# Binding a Mixed Greasy and Charged Site: Worked Problems

The target is the enzyme that acetylates the N-terminal alanine of ribosomal protein bS18, from Gammaproteobacteria. Its site poses a mixed chemical problem. Greasy and aromatic residues (W31, I35, V42, L71, Y133) lie close to acids (D38, E67, E107) and bases (K34, R130). A binder must cover the first group while giving the charged residues suitable partners.

The binder is a 65-residue miniprotein that meets the target mainly through its first and third helices. Both structures and outcomes here are computed by a prediction model; no assay has measured any of them.

Target sequence: MKGSELCFRRMTLADIKWVMKVEREVYQFPWTDKIFNDCIRVGYHCWLALHQQHIVGHAVISVTAGESHMLNLSIAREHQRKGYGRQFIEFLIDEARERNAQTMLLEVRPSNAAAINCYNSAGFNEIGCRKDYYPAPEGREDALLFARQISQPADLHNS

Starting binder sequence: MKFTREEAIRILRLISLDEIELGDVDDYSIDELIDAIREILDKYEDEIPPPLGFVARRILRRLEQ

A model of the two together, with the target as the first chain:
């Protein structure tokens, strides 16, 4: 059956209380509610993923002239390990592609093996590293920089 | 059309964290946007979520070209 398929809708200010519960659960160094509020207000693309009317995750991407950045992606703990992260990533790629992004970029902690495996399976490749990028309990942790070519530009299709 | 100026205004508003009084940023010249974004990154980097700092530095690079 098709019971694992997600739906997506835009995050609104009313959703931020739920978003913060997940954010604090999933991350050691979570974003604040103010940052999510500001992302919505400045026009970044903030999304919720839903399964059968229940919110299972949230994400924030920016899209600028040919590039997209996946700034935040979270799946609620009780909904993890069901392929939802992968489905959400594919939706976000489609959203960025529709807005003419040719590349999607993200940063990930080297210690986050599950996320790295998910991004690799979604076609992202490591392209760099930024030293001492993330806060950590005993100093700072590097960030791995990942990228994926999202598709051919639409102008290469002459039909 | 070029969205780089508009994106600079968006990121400047995000990284200011409302702790820094900005003038009417819609009236800023490109040089004023560059200076404001640099100042915030230099002074407040540890308070900015790292992905937003990364975006800001990429926008600076585009503006300076």
């Amino acid at each position: 059956m098709k019971g694992s398929e997600l739906c997506f809708r835009r995050m609104t200010l009313a959703d931020i209380k739920w978003v913060m519960k997940v954010e604090r659960e999933v991350y050691q160094f979570p974003w604040t509610d103010k940052i999510f509020n500001d992302c919505i207000r400045v026009g970044y693309h903030c999304w919720l993923a839903l399964h059968q009317q229940h919110i299972v995750g949230h994400a924030v991407i920016s899209v600028t002239a040919g590039e997209s950045h996946m700034l935040n992606l979270s799946i609620a703990r009780e909904h993890q390990r069901k392929g939802y992260g992968r489905q959400f990533i594919e939706f976000l790629i489609d959203e960025a592609r529709e807005r003419n992004a040719q590349t999607m970029l993200l940063e990930v902690r080297p210690s986050n093996a599950a996320a790295i495996n998910c991004y690799n399976s979604a076609g992202f490749n490591e392209i760099g590293c930024r030293k001492d990028y993330y806060p950590a309990p005993e100093g700072r942790e590097d960030a791995l920089l990942f990228a994926r070519q999202i598709s051919q530009p639409a102008d290469l299709h002459n039909s | 059309m070029k969205f780089t100026r508009e994106e600079a205004i968006r990121i400047l508003r995000l990284i200011s964290l409302d702790e820094i009084e900005l003038g009417d940023v819609d009236d800023y010249s490109i040089d004023e946007l560059i200076d404001a974004i640099r100042e915030i990154l230099d002074k407040y980097e540890d308070e900015i979520p790292p992905p937003l700092g990364f975006v800001a530095r990429r926008i600076l690079r585009r503006l300076e070209q």

Each problem changes the best design so far, which at first is the starting design.

## L14V

Problem: L14, on the binder's first helix, packs against the target's D38, C39, V42 and Y44. I need a binder predicted to be at least as good as the best design so far. Does L14V clear that bar?

Solution: Yes, it is predicted to surpass it, and becomes the best design so far. V14 keeps D38, C39 and V42 but gives up Y44. Elsewhere, R13 now reaches V42 and L52 reaches W31. A likely reason is that a smaller greasy side chain still suits this spot and lets its neighbors settle closer.

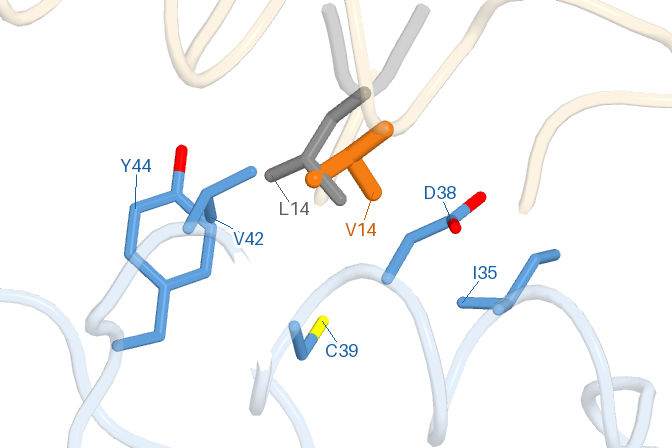
L14V in close-up, with the old side chain gray, the new one orange and the target's I35, D38, C39, V42 and Y44 blue. These views use one predicted model apiece and draw its polar contacts as dashes; some don't hold up in repeat predictions, and the text doesn't count them.

## V14N

Problem: V14 now sits against the target's D38, C39 and V42. Is predicted binding preserved, improved or reduced following V14N?

Solution: Reduced, and by a large margin; the best design so far keeps V14. The model gives no trustworthy placement for N14, so no new contacts can be read. N is close to V in size but polar, so the probable cost is putting an amide where a greasy side chain had covered V42.

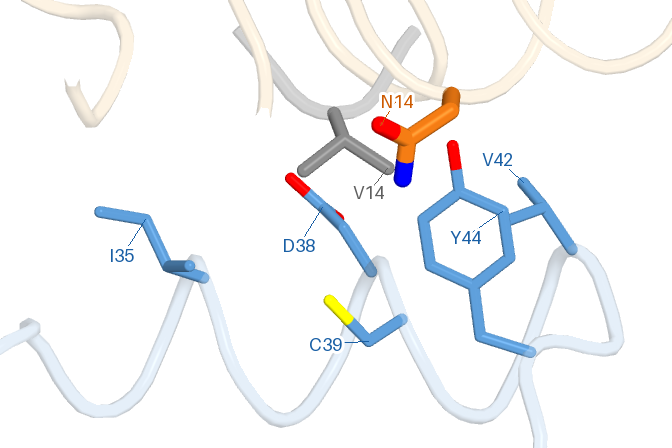
V14N in close-up, with the target's I35, D38, C39, V42 and Y44.

## R10L/R61D

Problem: On the first helix, R10 packs on the target's V42 and Y44. On the third, R61 lies near the target's R130, a like charge. I would like to ask, if you don't mind, whether R10L/R61D is bad news for the predicted binding.

Solution: Yes, it's bad news: the design is predicted to be worse, and the best design so far stands. L10 only grazes V42, D61 finds no lasting partner, and V14 loses C39. The shorter L probably covers less than the long R did. Removing a like charge near R130 does not rescue the pair, though the two effects are not separated.

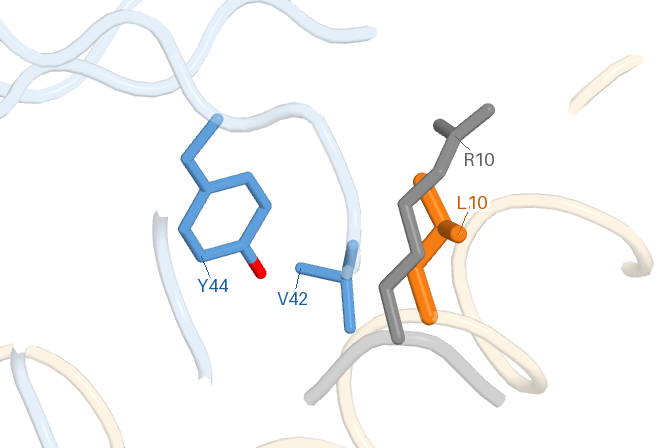
R10L in close-up, with the target's V42 and Y44.

## R13N/L52I/R58T

Problem: R13 packs on the target's V42, and L52 on W31 and L71. R58 forms a salt bridge with E67 and also touches L105. Report the expected binding outcome of R13N/L52I/R58T relative to the best design so far.

Solution: Likely impaired, and severely; the best design so far is unchanged. N13 makes only faint contact with D38 and V42, I52 keeps W31 but loses L71, and T58 touches nothing steadily. V14 also loses C39, and F54 loses H69. The uncharged T58 cannot pair with E67, a plausible part of the loss, but three mutations share the blame.

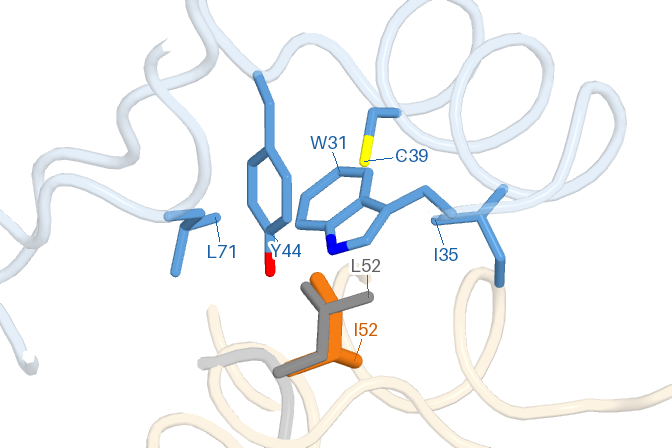
L52I in close-up, with the target's W31, I35, C39, Y44 and L71.

## D18G/P51E

Problem: D18, in a loop, packs on the target's K34. P51, on the third helix, packs on L71. I need a design predicted to match or beat the best so far. Does D18G/P51E manage it?

Solution: Yes, it is predicted to surpass it, and it becomes the best design so far. E51 hydrogen-bonds to W31 while still packing on L71. G18 scarcely meets K34, and L17 gains I35. The added polar contact at W31 may help, but the mutations arrive together, so neither can claim the gain.

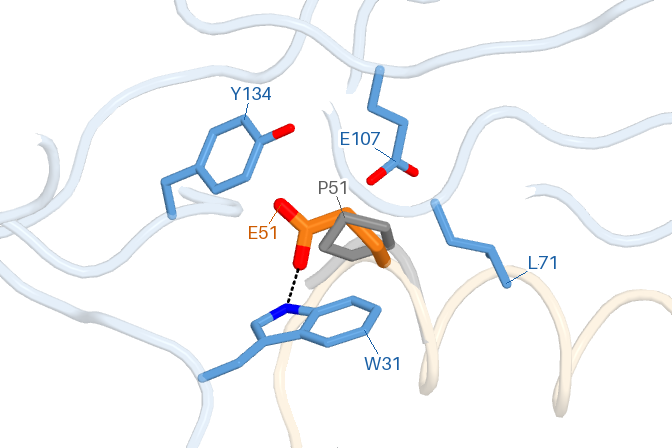
P51E in close-up, with the target's W31, L71, E107 and Y134.

## R58Y

Problem: R58, on the third helix, holds a salt bridge with the target's E67. Is predicted binding preserved, improved or reduced when R58Y is made alone?

Solution: Reduced; the best design so far keeps R58. Y58 hydrogen-bonds to E67 and packs on both E67 and H69, so it gains contacts and still ranks lower. One possible reason is that, in this setting, the added aromatic contact does not repay the lost charge pairing.

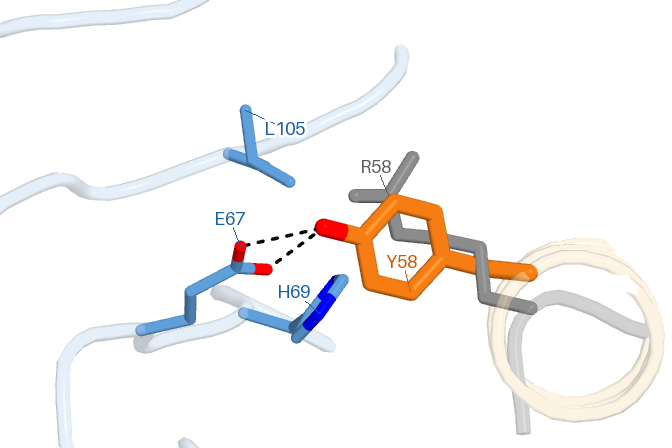
R58Y in close-up, with the target's E67, H69 and L105.

## R13L/L52Y/F54K

Problem: R13 touches the target's V42, and L52 touches W31 and L71. F54 packs on H69, E107, R130 and L145. Would R13L/L52Y/F54K be bad news for the predicted binding, if I may ask?

Solution: Yes, very bad news; the best design so far stays in place. No reliable placement emerges for any of the three new residues. K54 swaps a broad aromatic surface for a charged chain, which probably hurts beside H69 and L145, but the design cannot show how much each mutation costs.

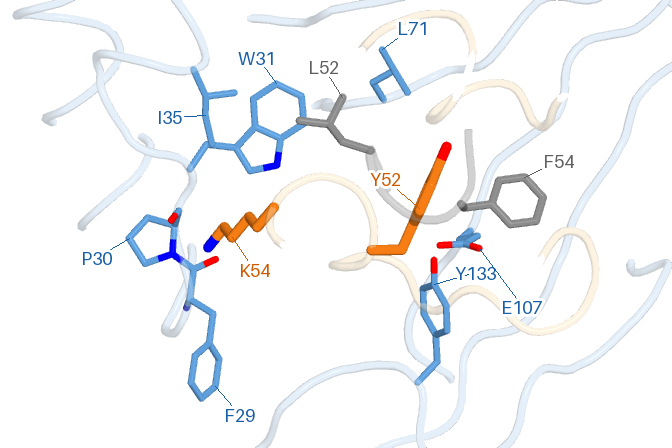
L52Y and F54K in close-up, the variant laid onto the earlier design's pose, with the target's F29, P30, W31, I35, L71, E107 and Y133.

## L52Y/F54H/R58Y

Problem: L52 packs on the target's W31 and L71, F54 on H69, E107, R130 and L145, and R58 pairs with E67. Report the expected binding outcome of L52Y/F54H/R58Y.

Solution: Likely much impaired relative to the best design so far, which is retained. Again the model settles on no dependable pose, so the new contacts are unknown. H54 is aromatic but smaller and more polar than F, which may weaken the greasy contact. The three mutations remain entangled.

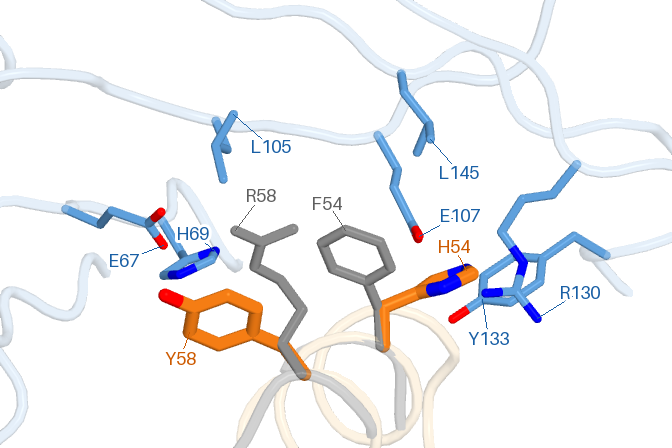
F54H and R58Y in close-up, the variant laid onto the earlier design's pose, with the target's E67, H69, L105, E107, R130, Y133 and L145.

## E7D/V55L/R58Y

Problem: E7, on the first helix, packs on the target's T64. On the third, V55 packs on H69 and R58 pairs with E67. Is E7D/V55L/R58Y predicted to be at least as good as the best design so far?

Solution: Yes, it is predicted to surpass it, and becomes the best design so far. D7 hydrogen-bonds to T64, L55 covers L71 as well as H69, and Y58 hydrogen-bonds to E67 while touching H69 and L105. M1 gains A65; I11, through its backbone, and V14 gain Y44; L17 loses I35. The larger L55 plausibly adds greasy cover. Y58 falls short alone, so its value seems to depend on its surroundings.

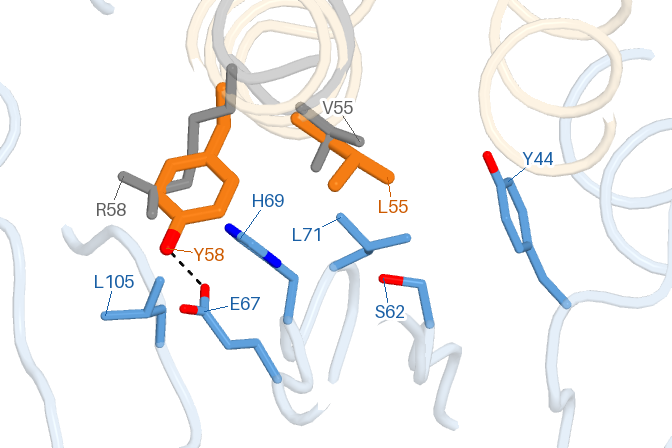
R58Y and V55L in close-up, with the target's Y44, S62, E67, H69, L71 and L105.

## M1W/R10V/F54R

Problem: M1 packs on the target's A65. R10 hydrogen-bonds to the backbone of V42 and packs on V42 and Y44. F54 packs on H69, E107, Y133 and L145. Is predicted binding preserved, improved or reduced following M1W/R10V/F54R?

Solution: Reduced, by a large margin; the best design so far remains. R54 gains a salt bridge with E107 and a hydrogen bond to H69, yet loses Y133 and L145. V10 keeps its packing but not the hydrogen bond, and W1 only skims A65. New charge pairing evidently does not save the trio, perhaps because greasy cover is lost at position 54.

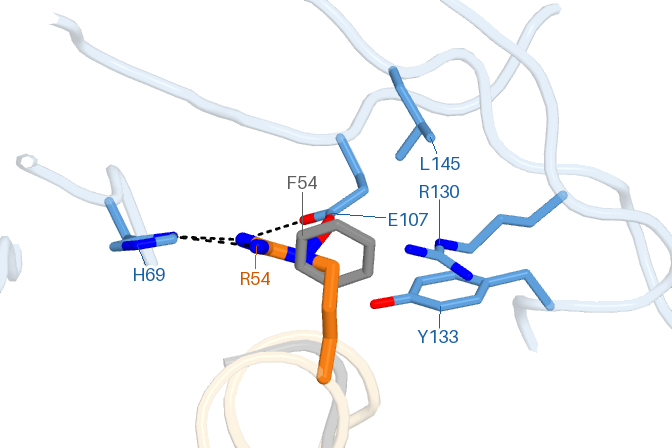
F54R in close-up, with the target's H69, E107, R130, Y133 and L145.

## F3M/L17Q/P49T

Problem: Three loop residues change. F3 packs on the target's T64 and A65, L17 lightly meets K34 and I35, and P49 packs on W31 and I35. May I ask whether F3M/L17Q/P49T is bad news for the predicted binding?

Solution: Yes, markedly bad news; the best design so far holds. M3 only brushes A65 and T49 loses I35, while Q17 gains contact with K34 and I35. M1, D7 and I11 also lose contacts. Replacing aromatic F3 probably thins the cover near T64, though the mutations are not tested apart.

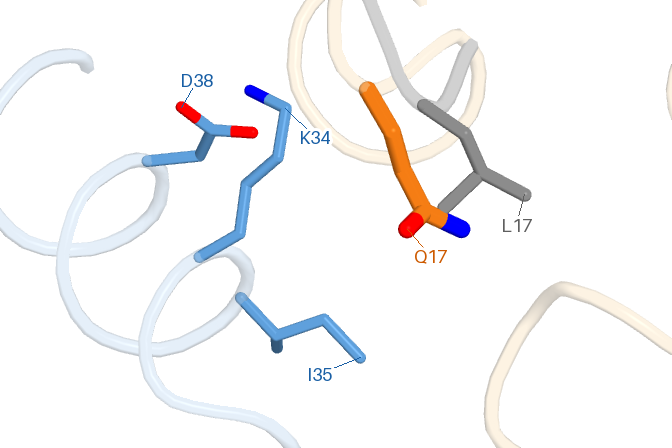
L17Q in close-up, with the target's K34, I35 and D38.

## R10M/P50H/L55K

Problem: R10 hydrogen-bonds to the backbone of the target's V42, P50 packs on Y133 and Y134, and L55 covers H69 and L71. Report the expected binding outcome of R10M/P50H/L55K.

Solution: Likely far worse than the best design so far, which is kept. M10 still packs on V42 and Y44 but lacks the hydrogen bond. H50 holds its tyrosine contacts and adds P135. K55 hydrogen-bonds to S62 but loses H69. A charged K is a doubtful fit for a greasy position, though blame cannot be divided.

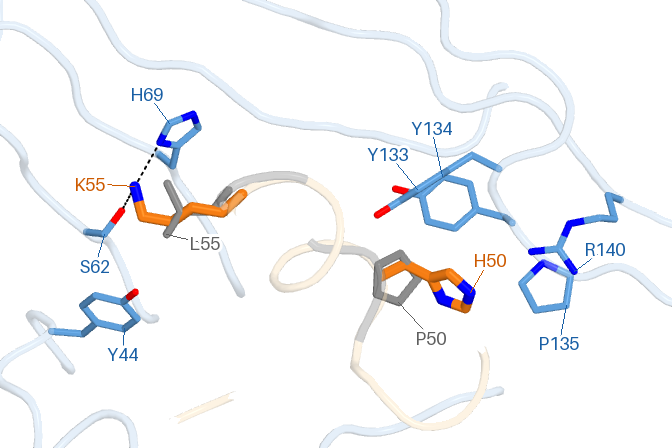
P50H and L55K in close-up, with the target's Y44, S62, H69, Y133, Y134, P135 and R140.

## R13K/L22D/R57M

Problem: R13 packs on the target's V42, while L22, in a loop, and R57, on the third helix, have no steady target contact. Does R13K/L22D/R57M reach the predicted standard of the best design so far?

Solution: Yes, it is predicted to surpass it, and becomes the best design so far. K13 keeps both the positive charge and the V42 contact; D22 and M57 still touch nothing steadily. The listed contacts therefore do not explain the gain, and no single mutation can be credited.

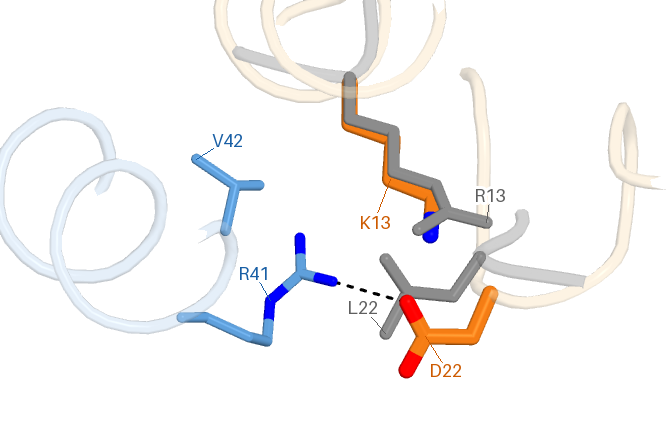
R13K and L22D in close-up, with the target's R41 and V42.

## R10W/E51K/F54Y

Problem: R10 hydrogen-bonds to the backbone of the target's V42, E51 hydrogen-bonds to W31, and F54 packs on H69, E107, Y133 and L145. Is predicted binding preserved, improved or reduced following R10W/E51K/F54Y?

Solution: Reduced, and heavily; the best design so far is untouched. None of the new residues has a placement worth reading. Y54 differs from F by one hydroxyl, K51 reverses a charge, and W10 removes one. Any of these could matter, and this design cannot say which does.

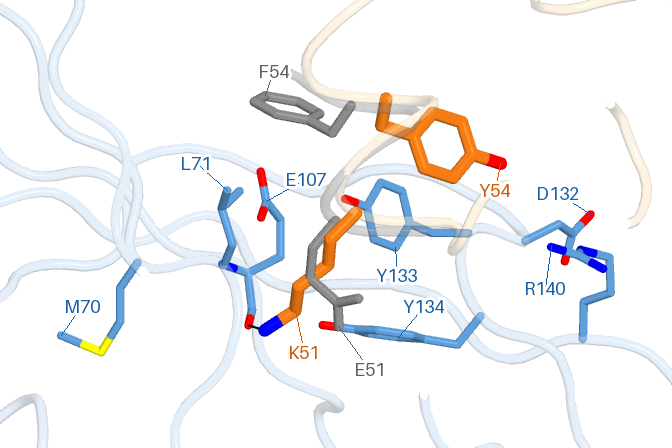
F54Y and E51K in close-up, with the target's M70, L71, E107, D132, Y133, Y134 and R140.

## I11Q/F54N

Problem: I11 makes a backbone hydrogen bond to the target's Y44, and F54 packs on H69, E107, Y133 and L145. Is I11Q/F54N, if you don't mind my asking, bad news for the predicted binding?

Solution: Yes, it's seriously bad news; the best design so far stays. The binder shifts to a different pose, where Q11 has no steady contact and N54 hydrogen-bonds to Y44 and T64 instead. The small polar N cannot replace the greasy surface of F, a likely contributor, but I11Q changes too.

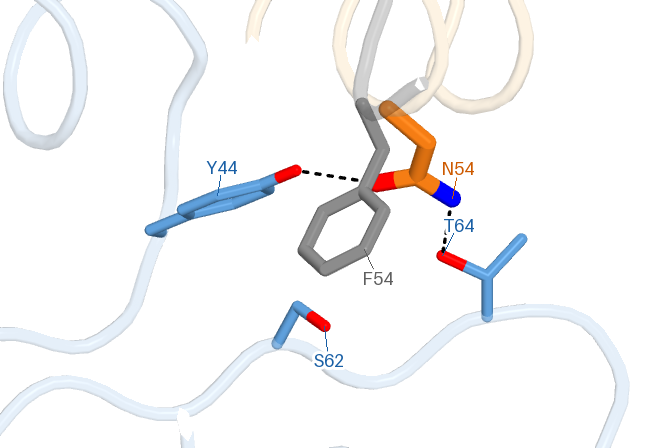
F54N in close-up, the old binder laid onto the new pose, with the target's Y44, S62 and T64.

## V14M/R62A

Problem: V14 packs on the target's D38, C39 and V42. R62, on the third helix, forms a salt bridge with E67. Report the expected binding outcome of V14M/R62A.

Solution: Likely far worse than the best design so far, which stands. M14 keeps its contacts and adds Y44, and M57 gains R130 and Y133. But A62 touches nothing steadily, K13 loses V42 and L52 loses W31. Uncharged A cannot pair with E67, a probable cost, though M14's extra bulk may also contribute.

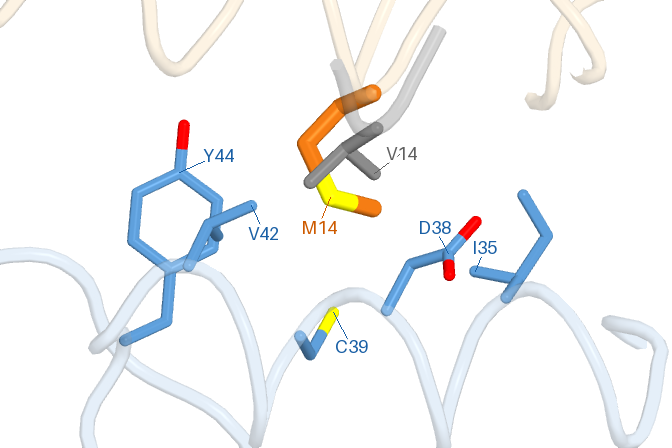
V14M in close-up, with the target's I35, D38, C39, V42 and Y44.

## The Final Design

The overall best is the R13K/L22D/R57M design, predicted to be far better than the start. It also carries L14V, D18G, P51E, E7D, V55L and R58Y.

Final binder sequence: MKFTREDAIRILKVISLGEIEDGDVDDYSIDELIDAIREILDKYEDEIPPELGFLAMYILRRLEQ

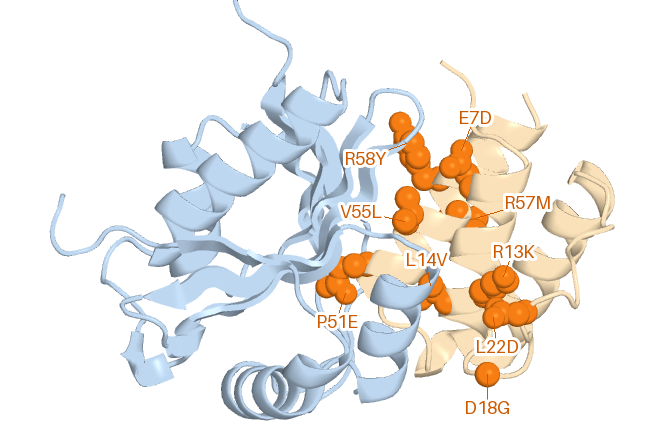
The whole final complex, with the target pale blue, the binder pale orange and the side chains that differ from the start as orange spheres.

## What This Target Wants from a Binder

The predictions favor a compact greasy residue at position 14, against V42 and C39. V beats L directly, and polar N fails on its own. M fails only alongside R62A, so the case against it is weaker.

At position 54, they favor F, near H69, E107, Y133 and L145. K, H, R, Y and N all appear in much poorer designs, though always with other mutations. L52 and L55 also supply greasy cover around L71, and P49 and P50 cover W31, I35 and the tyrosines.

Position 10 seems to want R, which packs on V42 and Y44 and hydrogen-bonds to V42's backbone. L, V, M and W all arrive in losing combinations. At position 13, K or R keeps a positive charge beside V42, while N and L appear only in losing groups.

Facing E67, a positive charge at R62 looks worth keeping. Position 58 depends on context: Y loses alone but belongs to a winning trio. E51 and D7 offer polar contacts to W31 and T64, again within winning groups.

Above all, the predictions advise against trading greasy cover for new polar contacts: R54 and K55 both gain partners, yet their designs fall far behind.